The target is the cadherin domain of chicken (Gallus gallus) Cadherin-13.

Target sequence: KEGPYVGHVMEGSPTGTTVMRMTAFDADDPSTDNALLRYNILKQTPTKPSPNMFYIDPEKGDIVTVVSPVLLDRETMETPKYELVIEAKDMGGHDVGLTGTATATILIDDKNDHPPEF

Starting antibody Fv, with heavy chain (HC) and light chain (LC) each numbered sequentially: VH: QVQLQESGPGLVKPSETLSVTCTVSGGSISSGIRAWGWIRQPPGKGLEWIGSIFNFGLTYYNPSLKSRVTISVDTSKNQFSLKLSSVTAADTAVYYCARFKLAGLDGDDLDDDDDFEHWGQGTLVTVSS VL: DIQMTQSPSTLSASVGDSVTITCRASQSISYFLAWYQQKPGKAPKLLIYKASELESGVPSRFSGSGSGTEFTLTISSLQPDDFATYYCQQEDLSSMTFGQGTKLEIK

Co-folded model of the target and the binder:
Amino acid sequence: KEGPYVGHVMEGSPTGTTVMRMTAFDADDPSTDNALLRYNILKQTPTKPSPNMFYIDPEKGDIVTVVSPVLLDRETMETPKYELVIEAKDMGGHDVGLTGTATATILIDDKNDHPPEF
Amino acid sequence: QVQLQESGPGLVKPSETLSVTCTVSGGSISSGIRAWGWIRQPPGKGLEWIGSIFNFGLTYYNPSLKSRVTISVDTSKNQFSLKLSSVTAADTAVYYCARFKLAGLDGDDLDDDDDFEHWGQGTLVTVSS
Amino acid sequence: DIQMTQSPSTLSASVGDSVTITCRASQSISYFLAWYQQKPGKAPKLLIYKASELESGVPSRFSGSGSGTEFTLTISSLQPDDFATYYCQQEDLSSMTFGQGTKLEIK
Repeated sequence: KEGPYVGHVMEGSPTGTTVMRMTAFDADDPSTDNALLRYNILKQTPTKPSPNMFYIDPEKGDIVTVVSPVLLDRETMETPKYELVIEAKDMGGHDVGLTGTATATILIDDKNDHPPEF
Repeated sequence: QVQLQESGPGLVKPSETLSVTCTVSGGSISSGIRAWGWIRQPPGKGLEWIGSIFNFGLTYYNPSLKSRVTISVDTSKNQFSLKLSSVTAADTAVYYCARFKLAGLDGDDLDDDDDFEHWGQGTLVTVSS
Repeated sequence: DIQMTQSPSTLSASVGDSVTITCRASQSISYFLAWYQQKPGKAPKLLIYKASELESGVPSRFSGSGSGTEFTLTISSLQPDDFATYYCQQEDLSSMTFGQGTKLEIK
């Protein structure tokens, strides 16, 4: 199942803010257990203000921010988004795992865009 | 259920290194994405953050202490520790370890584990000759 | 660094009163603010996070509000157990700062 992997984080969010969860790279293979996948970020575009704005939990696929809130500033970004190339390796037991990749798009939201709760 | 307990020397001489260890039980320090850290409180005074460390090693320190502080994780012992070098009487405080609550997306209550903030009971370290 | 300023420093009240404690940030922190309660000889206990969200197990007489630079903690119908010191904290794990505290004393 290939959908757009799109996440959001408000500019100025504290370090450690969860953005999104990557799941089910191998959903087309019924023998694959997602709990056996190991996630990794291969590439971030753009690389400014830091080439490492995010970290991905290798077991659960949660993507979190790892930079100071000062660096999550839409005013200093040419385009307020990042694209991450995510690798998922199927480590099924002791064998060499299958490898898949997908692109996650992370949009940096304007803090004035926070919707009211109903 | 996660519990944290500090252990430390009680008394440290000026100019030496203060070392405190936090032992975690009821959960793994290396599981998921978790942030751990140290806060201190001089007697009768307020709280001062010392630093934070994520279970994958990313570390942040209070700028006023950064030149003297190291926080590290020992996953094999399920512990994380604080070292503060070149101490003076101003470093006398109760030292707390904690697992910090992480900010997440609204409604991201995955209920996959305890997401509460946890603090140890604190340990007093006195700097005196 | 973001400075957090609490007021008042000390507050006297009676059981059954309602009280409000204010916390001001030196620059906007959106809603990323926490409130803690600390009793003598004990570690701080998280009461509220994200300005208004009650931590599990915290009585509903505690409530928080605010965003940007100004935040309040309100304790309605004070109980004897509520006499303690309260701290606000901006939630950035890379540069945490606490308010200087507000001591709530029995009148």

Every structure and binding outcome here was predicted, and none was measured.

Trial 1 combined HC D106P with LC S94P. HC D106, in CDR-H3, had no lasting target contact, while LC S94, in CDR-L3, touched and hydrogen-bonded to target T15. The takeaway was that predicted binding deteriorated sharply. The variant could not be placed reliably on the target. Proline restricts the backbone and cannot donate a hydrogen bond, so either mutation might have disturbed its loop.

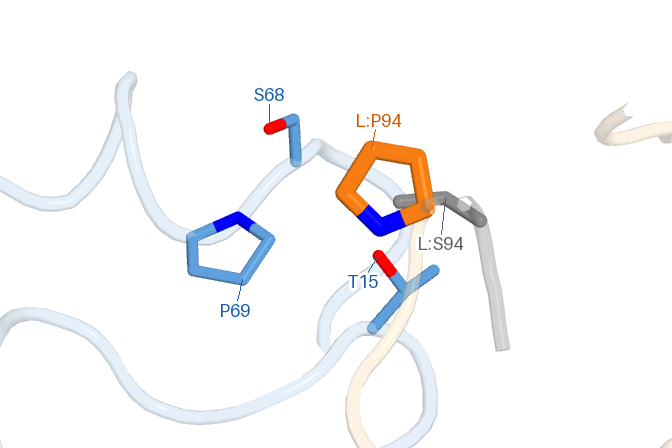
LC S94P overlaid on the baseline pose near target T15, S68 and P69, with the old side chain gray, the new one orange and target residues blue. In every panel, a dashed line is a polar contact in that particular model; some don't hold up in repeat predictions, and the text doesn't count them.

Trial 2 tested LC L93G/S94P. LC L93 only grazed target T15, the hydrogen-bond partner of LC S94. Against the baseline, predicted binding was judged better, and this variant became the baseline. LC G93 still grazed T15, and LC P94 rested against it without the hydrogen bond. The pose shifted: HC G104 gained a backbone-to-backbone hydrogen bond with target T15, HC L58 reached target N52, and HC F54 traded target T15 and G16 for V66. HC Y60 lost its T15 contact. A flexible glycine beside a rigid proline may have allowed a better fit. Proline at LC 94 was evidently tolerable, which cast suspicion on HC D106P in trial 1.

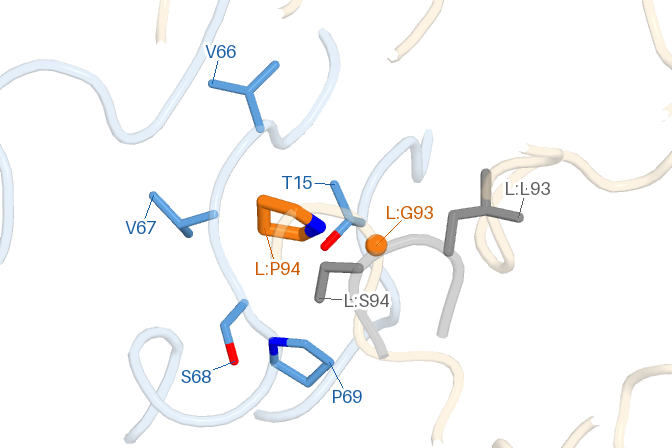
LC L93G/S94P with target T15 and V66 to P69.

Trial 3 introduced HC G104D/L105F in CDR-H3. HC G104 made the backbone bond to target T15, and HC L105 brushed target T15 and G16. The variant probably bound far less strongly. HC D104 lay against target T17 without that bond, and HC F105 made no persistent contact. Added bulk may have kept the two backbones apart.

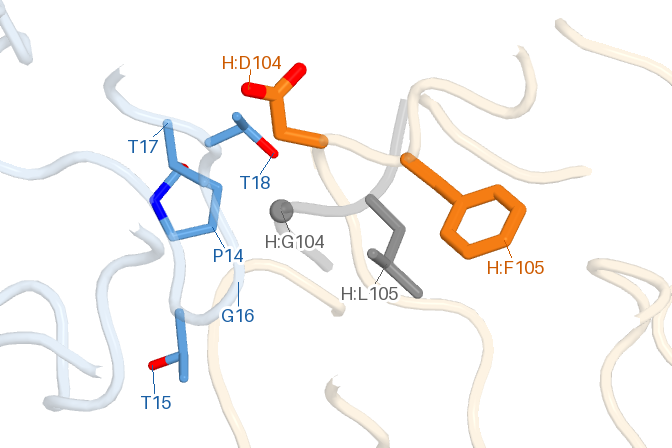
HC G104D/L105F beside target P14 to T18.

Trial 4 tried LC G93L/P94N. LC G93 skimmed target T15, and LC P94 leaned on it. Placed in the baseline, the pair left predicted binding about where it was and was not kept. In a shifted pose, LC L93 met target T15 and LC N94 met S68. HC G104 lost its backbone bond, but HC A103 formed one with target T18, as in the starting design. This and other exchanges seemed to balance out.

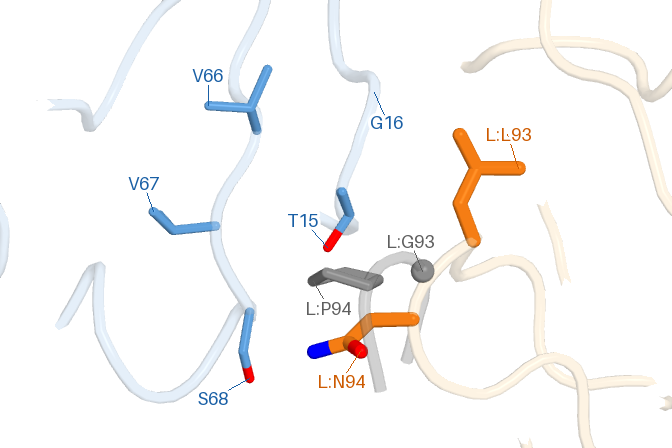
LC G93L/P94N with target T15, G16 and V66 to S68.

Trial 5 paired HC L58S with LC G93L. HC L58, in CDR-H2, sat against target N52 and V66, while LC G93 lightly touched target T15. The upshot was a steep fall in predicted binding. No dependable pose emerged. Since trial 4 had tolerated LC L93, albeit beside asparagine, the likelier cause was the small, polar serine leaving target V66 less covered.

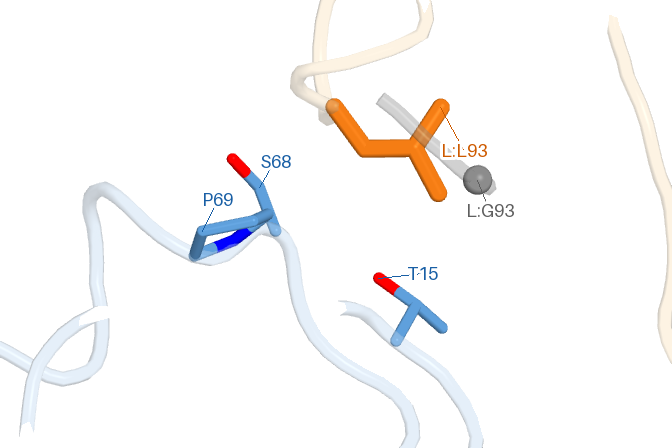
LC G93L overlaid on the baseline pose near target T15, S68 and P69.

Trial 6 made HC I33H/L58Q. HC I33, in CDR-H1, nestled against target strand residues Y55, D57 and V64, and HC L58 touched target N52 and V66. Compared with the baseline, modelled binding was rated much worse. The binding position was uncertain. Both mutations put polar groups against a largely hydrophobic patch, a plausible mismatch, though their effects could not be separated.

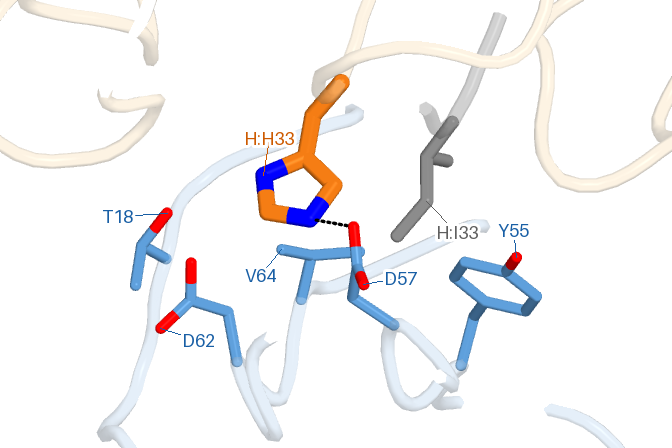
HC I33H with target T18, Y55, D57, D62 and V64.

Trial 7 combined HC Y60E with LC P94S. HC Y60, in CDR-H2, hydrogen-bonded to the backbone of target V66, and LC P94 contacted target T15. This variant was expected to bind far less strongly. The pose moved, HC E60 found no regular partner, LC S94 touched target S68, and HC L58 lost target N52. Glutamate is shorter than tyrosine and cannot donate a hydrogen bond when charged, which may explain much of the loss, although restoring the serine could also have contributed.

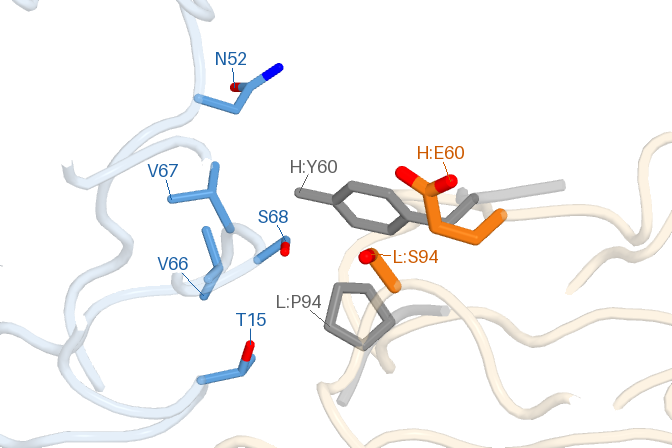
HC Y60E and LC P94S with target T15, N52 and V66 to S68.

Trial 8 tested HC F56L/G104Y. HC F56, in CDR-H2, covered target Y55 and V66, while HC G104 bonded to the target T15 backbone. Together the mutations shifted predicted binding very unfavorably. No trustworthy complex was obtained. Leucine lacks phenylalanine's broad aromatic face, and tyrosine may have crowded the close backbone approach.

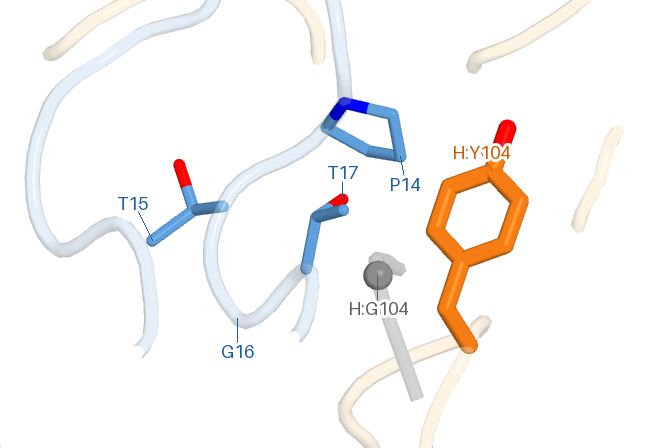
HC G104Y overlaid on the baseline pose beside target P14 to T17.

Trial 9 introduced HC L102T/G104T. Both CDR-H3 residues engaged target T15, HC L102 by close contact and HC G104 through its backbone. The result was that computed binding deteriorated greatly. The variant had no well-defined placement. Threonine offers less nonpolar surface than leucine and less backbone freedom than glycine, and either could have loosened the hold on T15.

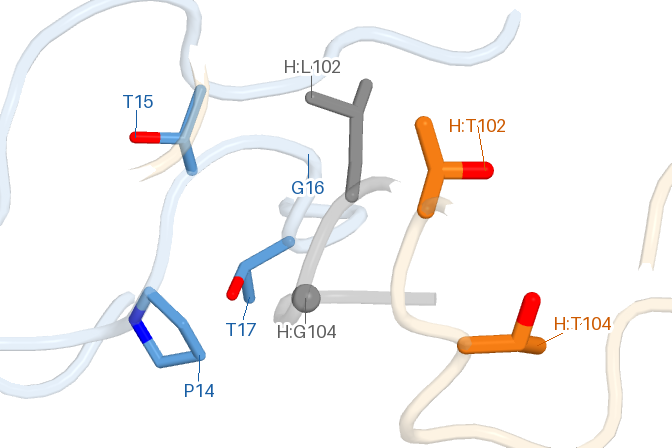
HC L102T/G104T overlaid on the baseline pose beside target P14 to T17.

Trial 10 tried HC F56L/G104K, again replacing the ring against target Y55 and V66 and the glycine bonded to target T15. Its predicted binding was judged far worse than the baseline's. The antibody adopted a different pose, with HC L56 out of regular contact and HC K104 just brushing target Y39, N40 and P58. Changing both anchors at once apparently dislodged it.

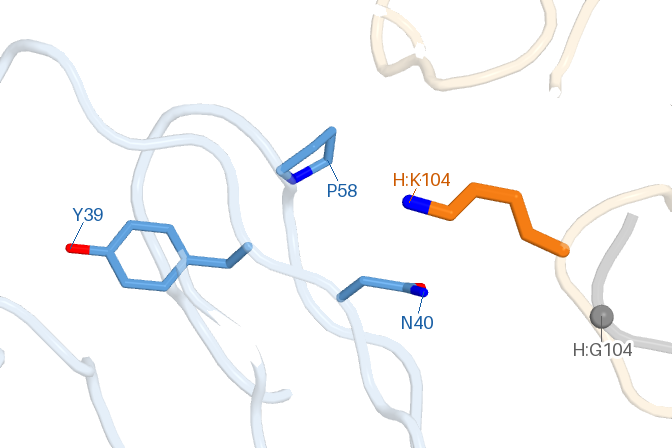
HC G104K near target Y39, N40 and P58, with the old binder overlaid on the new pose.

Trial 11 paired HC L102T with LC P94W. Both original residues rested against target T15. The variant probably bound much more weakly. Its position on the target remained unresolved. Proline, serine and asparagine had all been accommodated at LC 94, so tryptophan may have been too large, but HC L102T, shared with trial 9, was also suspect.

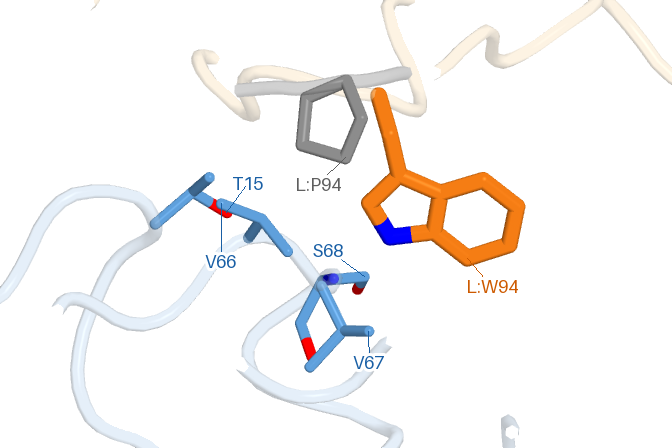
LC P94W overlaid on the baseline pose near target T15 and V66 to S68.

Trial 12 made HC R34S/A35L in CDR-H1, where neither residue consistently touched the target. Added to the baseline, the pair shifted predicted binding favorably and was carried forward. Neither new residue touched the target consistently either, so contacts did not explain the gain. Better support for the loop holding HC I33 was one possibility.

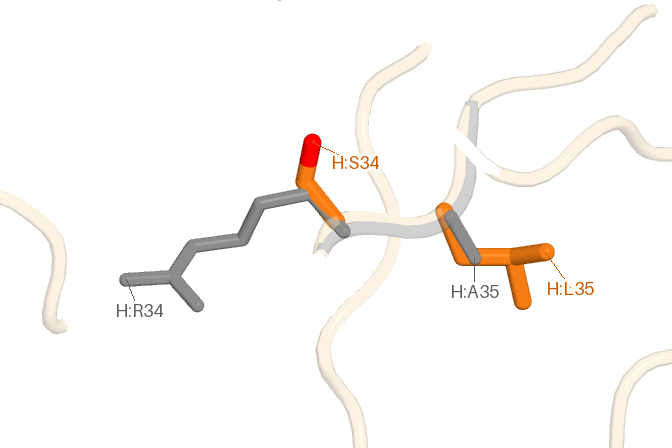
HC R34S/A35L, with no target residue close enough to be drawn.

Trial 13 combined HC A103L with LC S95D. HC A103, in CDR-H3, touched target P14, while LC S95, in CDR-L3, had no stable contact. The takeaway was that predicted binding improved, making this the new baseline. HC L103 stayed against target P14, and LC D95 remained out of contact. LC D92 gained contact and hydrogen bonding with target T15, while LC P94 moved from target T15 to V70. Leucine may have covered the nonpolar ring of P14 more fully, or the aspartate may have repositioned CDR-L3.

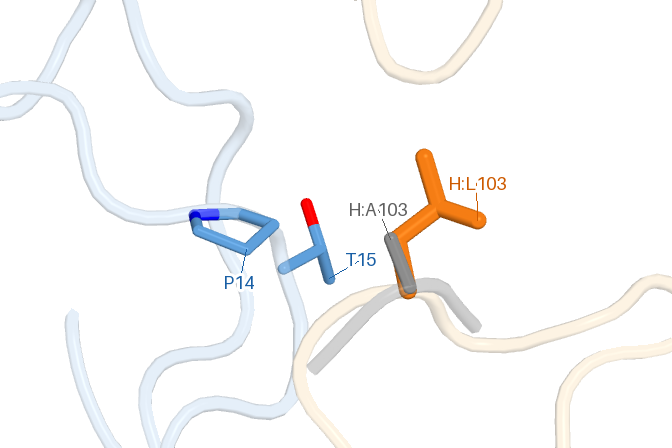
HC A103L with target P14 and T15.

Trial 14 tested HC G104I/D109T in CDR-H3. HC G104 held the backbone bond to target T15, and HC D109 had no sustained contact. Against the baseline, modelled binding came out far worse. HC I104 merely grazed target P14, and HC T109 made no lasting contact. In the shifted pose, HC F54 reached target T15, but HC L102 lost it and LC D92 lost its hydrogen bonds there. Acidic, basic, aromatic, polar and aliphatic replacements of HC G104 had now all fared badly. That suggested little room for a side chain, although each came with a second mutation.

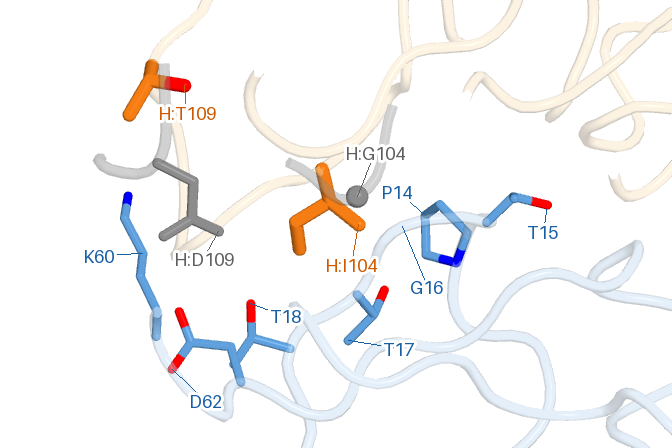
HC G104I/D109T with target P14 to T18, K60 and D62.

Trial 15 introduced HC L35I/L103A. HC L35 lay outside the interface, and HC L103 sat against target P14. The variant was expected to bind less strongly and was not kept. HC I35 remained outside, and HC A103 still touched P14. LC D92 gave up target T15 for a hydrogen bond to S68, and LC P94 returned to target T15. This largely reversed the changes of trial 13 with LC D95 still present, hinting that HC L103 supported that arrangement, though HC L35I could have contributed.

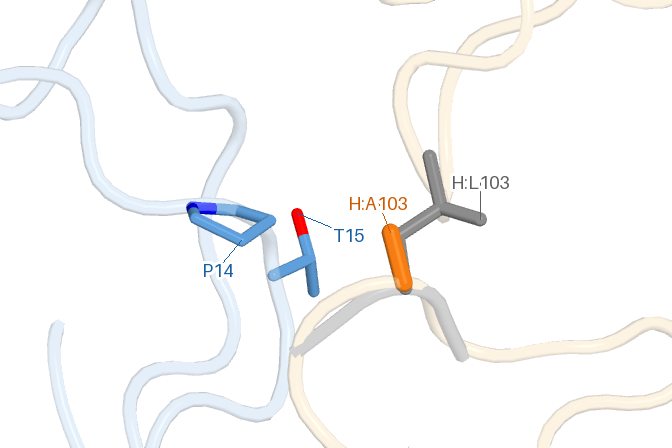
HC L103A with target P14 and T15.

The best design came from trial 13 and carried HC R34S/A35L/A103L and LC L93G/S94P/S95D. It was predicted to bind far better than the starting antibody, with a confidently modelled interface.

Final sequence: VH: QVQLQESGPGLVKPSETLSVTCTVSGGSISSGISLWGWIRQPPGKGLEWIGSIFNFGLTYYNPSLKSRVTISVDTSKNQFSLKLSSVTAADTAVYYCARFKLLGLDGDDLDDDDDFEHWGQGTLVTVSS VL: DIQMTQSPSTLSASVGDSVTITCRASQSISYFLAWYQQKPGKAPKLLIYKASELESGVPSRFSGSGSGTEFTLTISSLQPDDFATYYCQQEDGPDMTFGQGTKLEIK

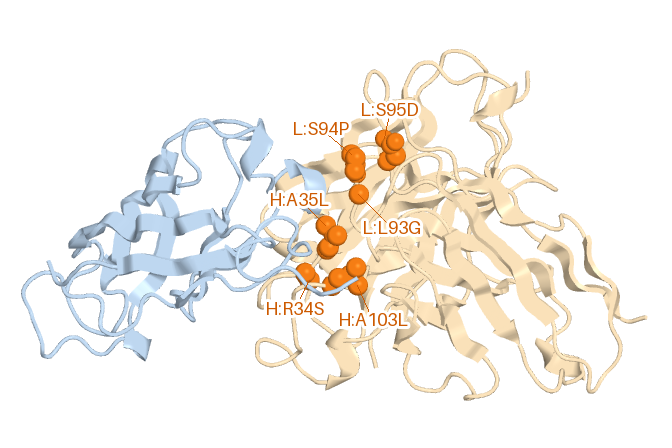
The whole final complex, with the target pale blue, the binder pale orange and side chains that differ from the start as orange spheres.

The predictions favored a binder that gripped two areas of this target. On the patch formed by target N52, Y55, D57, V64 and V66, they favored hydrophobic side chains: isoleucine at HC 33, phenylalanine at HC 54 and 56, and leucine at HC 58. Tyrosine at HC 60 added a hydrogen bond to the V66 backbone.

At the target P14 and T15 loop, they favored leucines at HC 102 and 103, glycine at HC 104 for a backbone hydrogen bond, and aspartate at LC 92 to hydrogen-bond with T15. LC F32 lay against target P14 and P69, and a compact proline at LC 94, following glycine, met target V70. HC S34, HC L35 and LC D95 accompanied predicted gains without direct contact.

The predictions argued against any side chain at HC 104, polar replacements at HC 33, 58 or 102, losing the rings at HC 56 or 60, proline at HC 106, and tryptophan at LC 94. Because every mutation was tested in a pair, these preferences for individual positions remained inferences.